# Designing a minibinder against phosphoglycolate phosphatase

The target is phosphoglycolate phosphatase from Ignavibacteria.

Target sequence: MKKLKGVIFDIDGTLTSTNELIIAAFNHITNRHLNKTLIPEEVFSLFGPTEEQIIEKWFPENSDEVIKDYFNFYSENHSMANMYPGMIHILNDLKEKEILLSIFTGKGKRSAMITLEKLGVIKYFDFIVTGDDVINHKPSGEGIISFLKKFSLKKNEVLMVGDSPADVKASHTTGIKVASVLWDSYAKEKVLELKSDYVFHTVEDLKVFLKKNT

Starting binder sequence: SRRLRRLNRAFVEATRLFYRYWERARQGGSQRAEIEQLAALLRRLIADGILSDAELQRLMAAAGGDPFALFQALIRFLGQRMRAEEEEEARRR

The two are predicted to dock like this:
Amino acid sequence: MKKLKGVIFDIDGTLTSTNELIIAAFNHITNRHLNKTLIPEEVFSLFGPTEEQIIEKWFPENSDEVIKDYFNFYSENHSMANMYPGMIHILNDLKEKEILLSIFTGKGKRSAMITLEKLGVIKYFDFIVTGDDVINHKPSGEGIISFLKKFSLKKNEVLMVGDSPADVKASHTTGIKVASVLWDSYAKEKVLELKSDYVFHTVEDLKVFLKKNT
Amino acid sequence: SRRLRRLNRAFVEATRLFYRYWERARQGGSQRAEIEQLAALLRRLIADGILSDAELQRLMAAAGGDPFALFQALIRFLGQRMRAEEEEEARRR
């Protein structure tokens, strides 16, 4: 068994409890500008493009105003979100072992940076790939390939950790192993139908696995 | 303003409860705690003068006894009140 030299994390539903904040932020702009409340499933169905791309499509004539409104709300209400308990210990352990850490998220750069900075964890990551840093969004593996190239890593030395079907598909396309984490997955049932290399239901189980494999 | 901060806090609380209500329904668990917290929120909004008894009756009537629909109606109400308050504050400047 090859020891890991790199770990790639998604943000929402994996590192941080930000899904509630995302739902609130989209409902903030849809209620103010469309007089419409979205159910959580409808919000999750928007994922793929960045927040700015979604807003530009919905509000082609005043997107700048709505984008500002979205991110002001997201930033001002970030106290809704936190790191999942135990995740900081995992990041500390990996950093102490000199494991290269990357983010690969569908979030836009602005929301990703707000979250990582407000939660004080940006310092852990050697590489950050947001939805704004790729031509092809997840389930494309573009962000995974970028990390491998940047640090001259072999595919068998890197693990993707994520909570969504897009994370599994991006990993399969690139040939790296994927650990699906299901403590806050909006698509748990769909993820369980895919062939992830590993499945973890608790942060503690992920910690034990990483300790053995680093 | 104080009123805007109070409205924002209520909006955030309502959307968080709505997410947890939806999540519980998907998992087959009890939603009783979320419904009780919604009731407590509504009582606070009435006490604070943010929601009138008449407005509550209209929200409940529109929801037809469905807590899911009541969450949606409340979130819409709060969002519109926040926009109205922001516009009023802008006019005063």

Nothing here was measured in a laboratory: the structures and all effects on binding are model predictions.

## Round 1: F11Y/F18Y

What does adding hydroxyl groups to the binder's first helix through F11Y/F18Y do?

Predicted binding is essentially unchanged, so the starting design remains the running best. Y11 hydrogen bonds to the target backbone at A24 and H28 but loses F11's contact with target N27. Y18 bonds to the backbone of target L38 and I39. The new bonds may only repay the cost of taking the hydroxyls out of water.

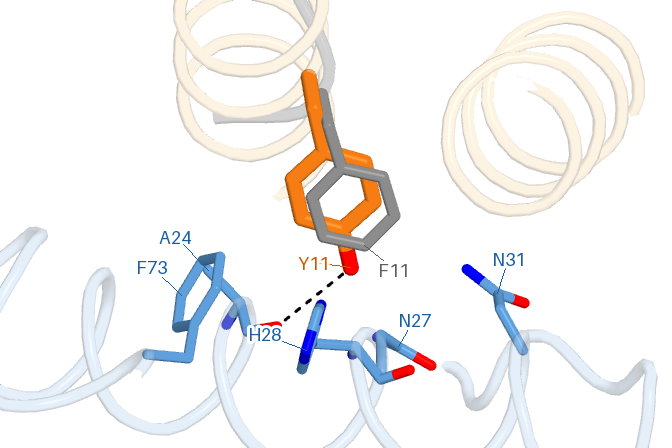
F11Y beside target A24, N27, H28 and F73, with the old side chain gray, the new one orange and target residues blue. In every panel, a dashed line is a polar contact in that particular model; only those that persist from model to model count as bonds in the text.

## Round 2: R16M/R20H

How does the binder fare when R16M/R20H replaces two arginines on its first helix?

It comes out far behind in the prediction, and the mutations are dropped. Both arginines formed salt bridges with target E20, and R16 also lay against target M80 and hydrogen bonded to its backbone. M16 only grazes these residues, while H20 offers E20 a hydrogen bond. Removing the positive charge around this glutamate is a likely cause.

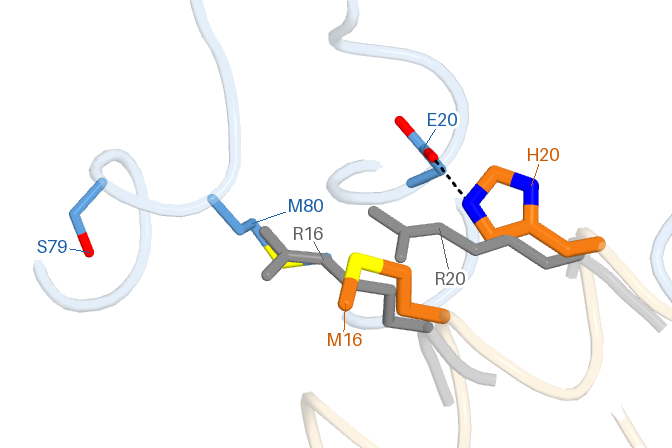
R16M/R20H with target E20, S79 and M80.

## Round 3: Q72K/E86A

What follows from Q72K/E86A, both on the binder's fourth helix?

The variant is predicted to bind worse and is set aside. Q72 rested against target T37 and bonded to it through its own backbone, while E86 formed a salt bridge with target R32. Now the binder docks differently: K72 meets target S79 and M80, and A86 has no lasting partner. With the whole pose altered, neither mutation can be singled out.

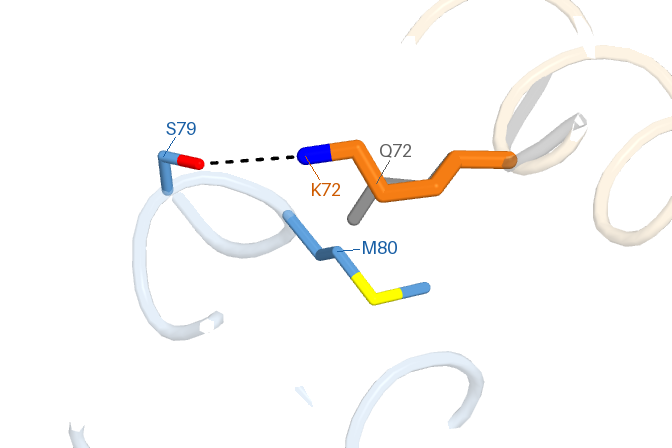
Q72K near target S79 and M80, with the old binder laid onto the new pose.

## Round 4: F11W/Q27G

How does F11W/Q27G, on the first helix, compare with the running best?

The pair is computed to be strongly unfavorable and is discarded. W11 keeps F11's contacts with target N27, H28 and F73 and adds A24, but binder V12 loses touch with target N77. Binder position 27 makes no lasting contact before or after. The larger ring may nudge the helix, or glycine may destabilize it.

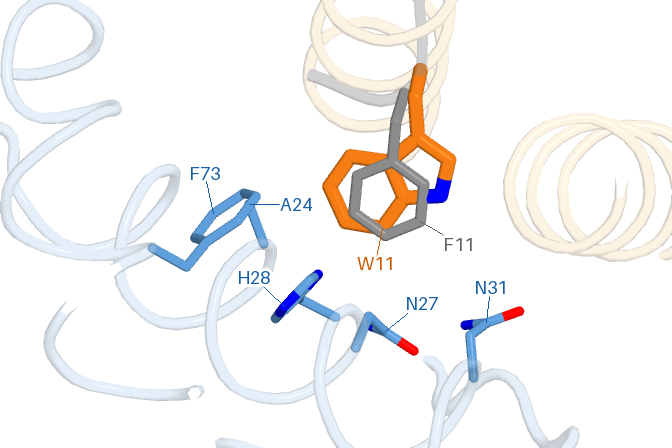
F11W among target A24, N27, H28 and F73.

## Round 5: R76E/E86L

What happens when R76E/E86L changes the charges along the fourth helix?

Predicted binding is reduced, leaving the starting design in place. R76 lay against target N35, whereas E76 only brushes N31, N35 and T37. L86 cannot form the salt bridge to target R32, and binder Q72 loses its backbone bond to T37. The helix appears to have a looser hold on this polar stretch.

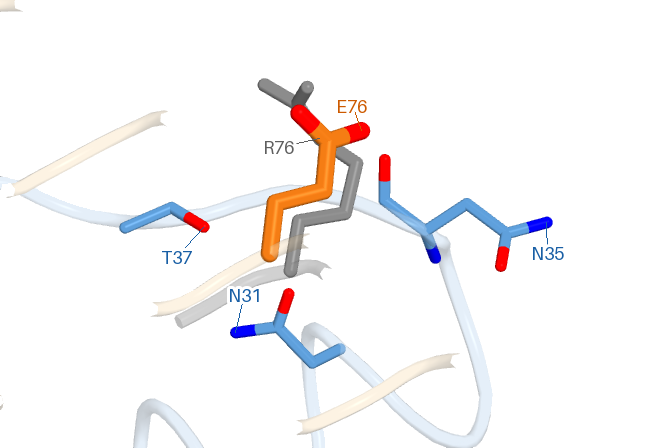
R76E beside target N31, N35 and T37.

## Round 6: T15V/R83K

What comes of the conservative substitutions T15V/R83K?

This design comes out ahead in the prediction and becomes the running best. T15 touched target A24, and V15, with a methyl in place of the hydroxyl, reaches I23 as well. That plausibly suits this nonpolar patch. K83 stays against target R32 and adds a hydrogen bond to its backbone, so either mutation could contribute. The gain comes even though binder R20 loses its salt bridge to target E20.

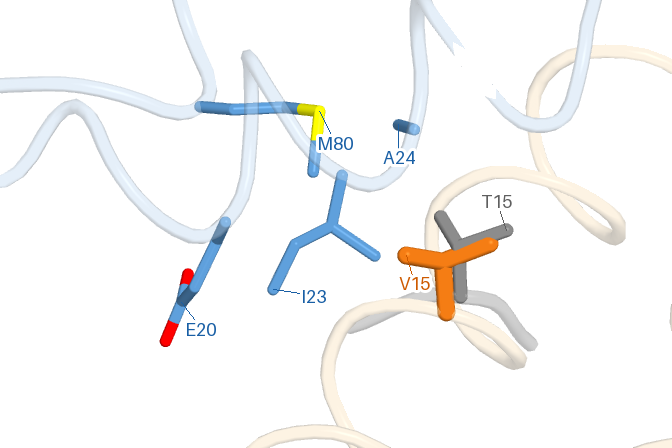
T15V with target E20, I23, A24 and M80.

## Round 7: R26L/Q80T

What is the effect of shortening two binder side chains with R26L/Q80T?

It is expected to hurt, and neither mutation is kept. In the running best, R26 hydrogen bonds to the backbone of target S185 and leans on Y186, while Q80 bonds to target N35 and the backbone of N31. L26 hardly reaches Y186, and T80 has no persistent contact. Both sites may need long side chains with polar tips.

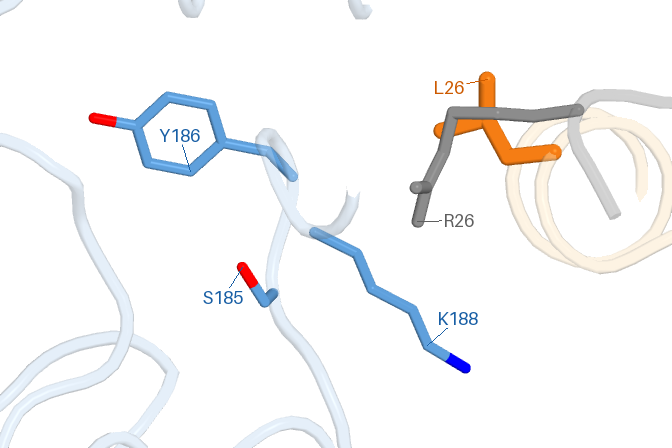
R26L near target S185, Y186 and K188.

## Round 8: W22F/I75T

How does W22F/I75T, with one mutation on each contacting helix, turn out?

The design is predicted to bind worse, so the running best stands. W22 covers target P40, E41 and F44, but the smaller F22 no longer reaches F44. T75 touches target T37 just as I75 did, though with less nonpolar surface. The lost aromatic contact is the more visible explanation, although it is not tested alone.

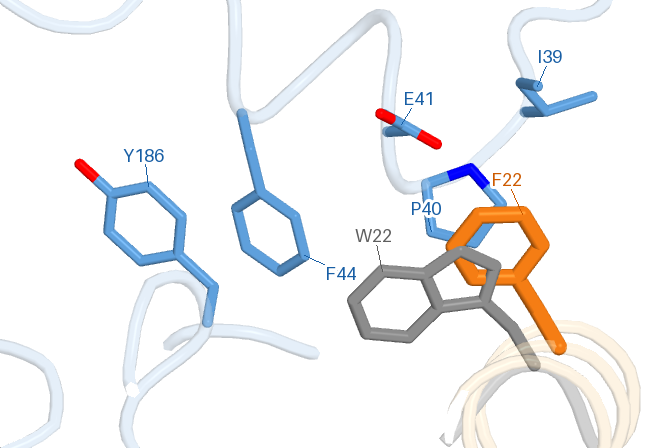
W22F with target P40, E41 and F44.

## Round 9: F18L/R76P

Where does F18L/R76P leave the binder?

It falls behind in the prediction and is not carried forward. L18 retains target P40 but loses F18's contact with I39. P76, like R76 in the running best, only skims the target. However, neighboring binder residues Q72 and I75 lose their packing against target T37, and Q80 loses its bond to target N31. Proline lacks a backbone NH and may distort the fourth helix.

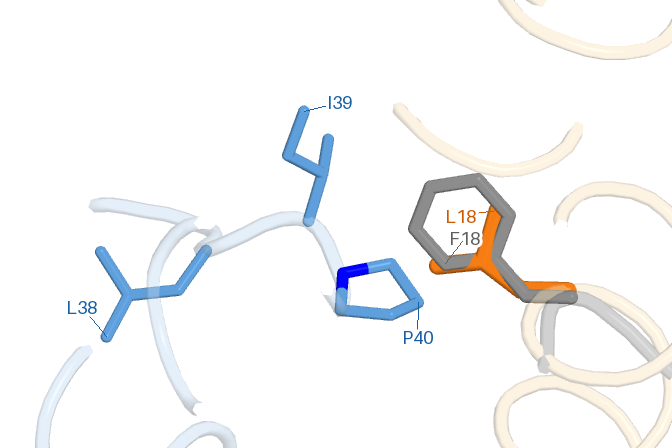
F18L beside target L38, I39 and P40.

## Round 10: F18L/K83R

What if the same leucine is instead introduced as F18L/K83R?

Predicted binding stays about level, and the running best is retained. L18 again touches only target P40, while R83 makes the same contacts with target R32 as K83. Leucine therefore seems tolerable, pointing toward proline as the problem in round 9. The result also hints that V15 mattered more than K83 in round 6, though neither comparison isolates a mutation.

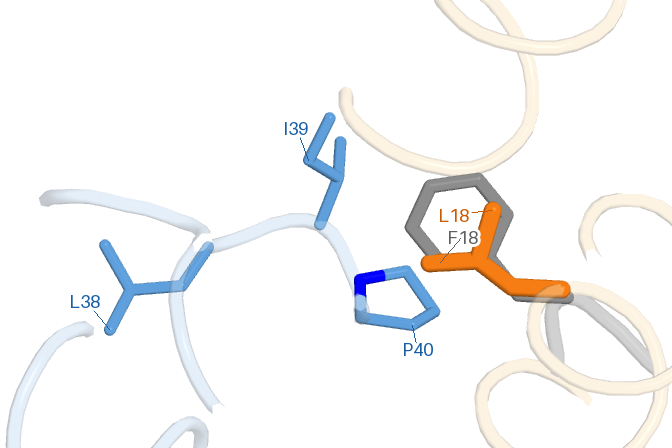
F18L with target L38, I39 and P40.

## Round 11: F11S/E86W

What does removing one aromatic ring and adding another through F11S/E86W do?

The combination is computed to be highly unfavorable and is dropped. S11 keeps none of F11's packing against target N27, H28 and F73. W86 lies against target R32 without the former salt bridge, and binder K83 loses its hold on that arginine. A ring at the edge of the interface probably cannot make up for the space vacated at position 11.

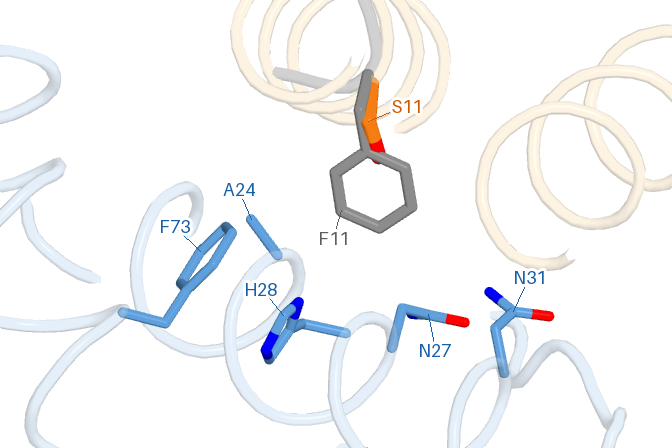
F11S among target A24, N27, H28 and F73.

## Round 12: Y19H/I75L

How does the binder respond to Y19H/I75L?

The prediction shows no real change in binding, so the running best stays. Y19 touched target E20, I23 and F44 and hydrogen bonded to D184. H19 gives up F44 and D184 but bonds to target E20 and Y186 and touches P40. L75 meets target T37 more lightly than I75 did. The new contacts may roughly offset those lost.

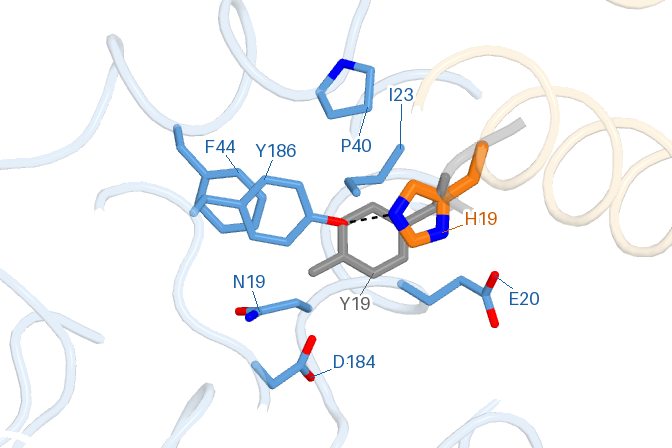
Y19H with target E20, I23, P40, F44, D184 and Y186.

## Round 13: F11Y/R76N

What happens when tyrosine returns to position 11 in F11Y/R76N?

Predicted binding is improved, and this becomes the running best, with V15 and K83 carried along. Y11 again bonds to the backbone of target A24 and H28 while resting against F73. Where R76 made only glancing contact, N76 nestles against the target loop, hydrogen bonding to N35, to the backbone of K36 and, through its own backbone, to T37. A short amide seems well matched to this loop. Y11 brought no net gain in round 1, which suggests a role for N76, but its partner mutation and background differed there.

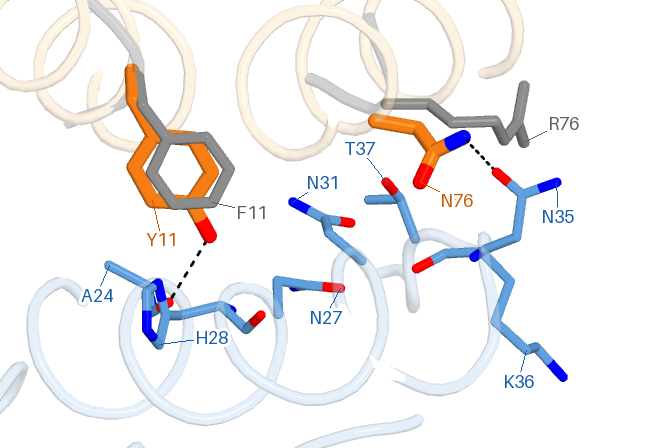
F11Y/R76N with target A24, H28, N35, K36 and T37.

## Round 14: Y11H/R16F

How does Y11H/R16F, on the first helix, compare with the running best?

It is predicted to bind much worse and is discarded. The model cannot place this binder reliably, so its new contacts are unknown. Histidine is shorter than Y11, which reached the backbone of target A24 and H28, and phenylalanine cannot reproduce R16's salt bridge to target E20. Either loss could matter.

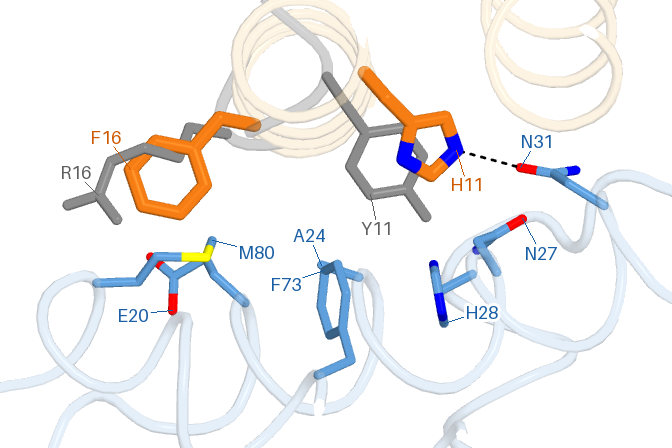
Y11H/R16F with target E20, A24, H28, F73 and M80.

## Round 15: K83L/E86Q

What results when K83L/E86Q removes two charges near the end of the fourth helix?

The pair is computed to be about neutral, and the running best holds. L83 stays against target R32 but lacks K83's bond to its backbone. Q86 replaces the salt bridge to R32 with a hydrogen bond. Charge seems dispensable here, perhaps because a polar contact survives.

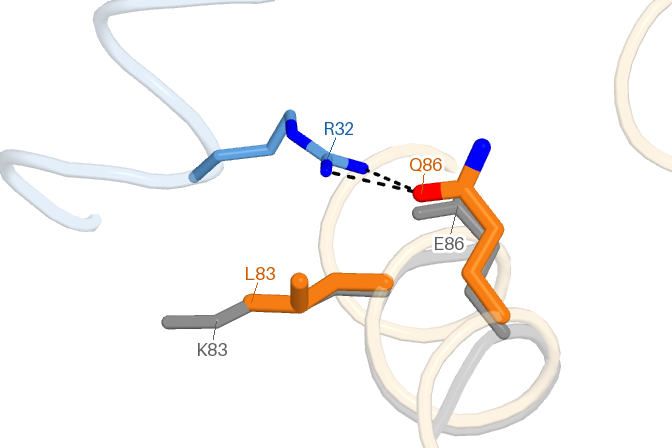
K83L/E86Q beside target R32.

## Round 16: N8Q/W22L

What does N8Q/W22L do at opposite ends of the first helix's contact face?

The pair is expected to hurt badly and is not kept. Q8 preserves N8's hydrogen bond to target N77. L22 touches target I39 and P40 but gives up W22's contacts with E41, F44 and Y186, and binder Y19 also loses F44. As in round 8, shrinking the tryptophan is the likelier cause.

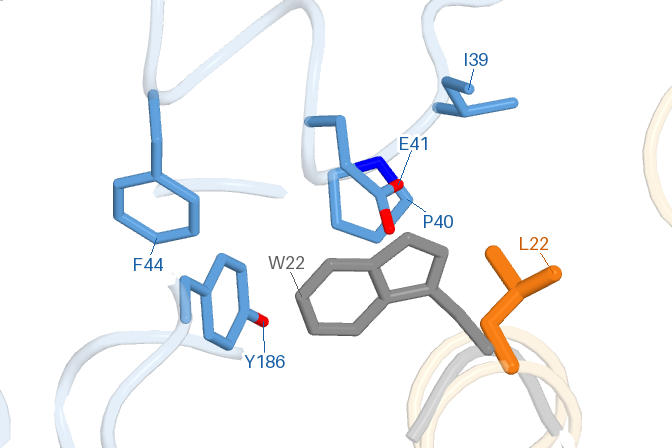
W22L with target I39, P40, E41, F44 and Y186.

## The best design and what the target wants

The best design comes from round 13 and carries F11Y/T15V/R76N/R83K. It is predicted to bind far better than the starting design.

Final binder sequence: SRRLRRLNRAYVEAVRLFYRYWERARQGGSQRAEIEQLAALLRRLIADGILSDAELQRLMAAAGGDPFALFQALINFLGQRMKAEEEEEARRR

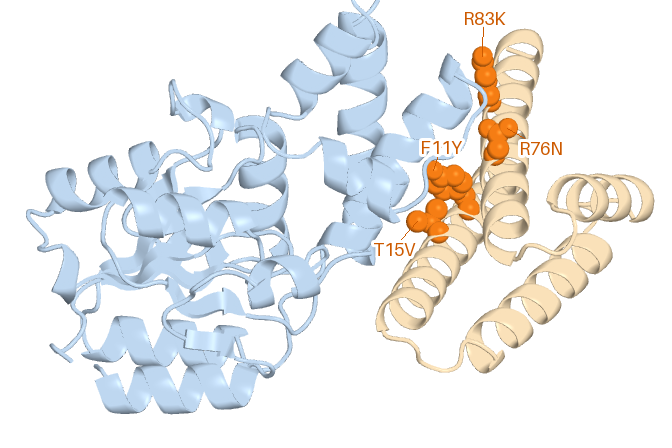
The final complex, with the target pale blue, the binder pale orange and side chains that differ from the start as orange spheres.

Because mutations came in pairs, preferences at single positions are inferences. On the binder's first helix, the predictions favor tyrosine or phenylalanine at 11 against target F73, a small nonpolar valine at 15 over target I23 and A24, arginine at 16 for target E20, and tryptophan at 22 across target P40 and F44. Position 18 appears to accept phenylalanine, tyrosine or leucine, and position 19 tyrosine or histidine.

On the fourth helix, they favor amides facing target N31 through T37, with Q72, N76 and Q80. Beside target R32, position 83 is permissive, while 86 does best with glutamate or glutamine.

The predictions argue against serine, histidine or tryptophan at binder position 11, removing R16's charge, and shrinking W22. They also discourage shortening R26 and Q80 together, glycine at 27, and proline or glutamate at 76.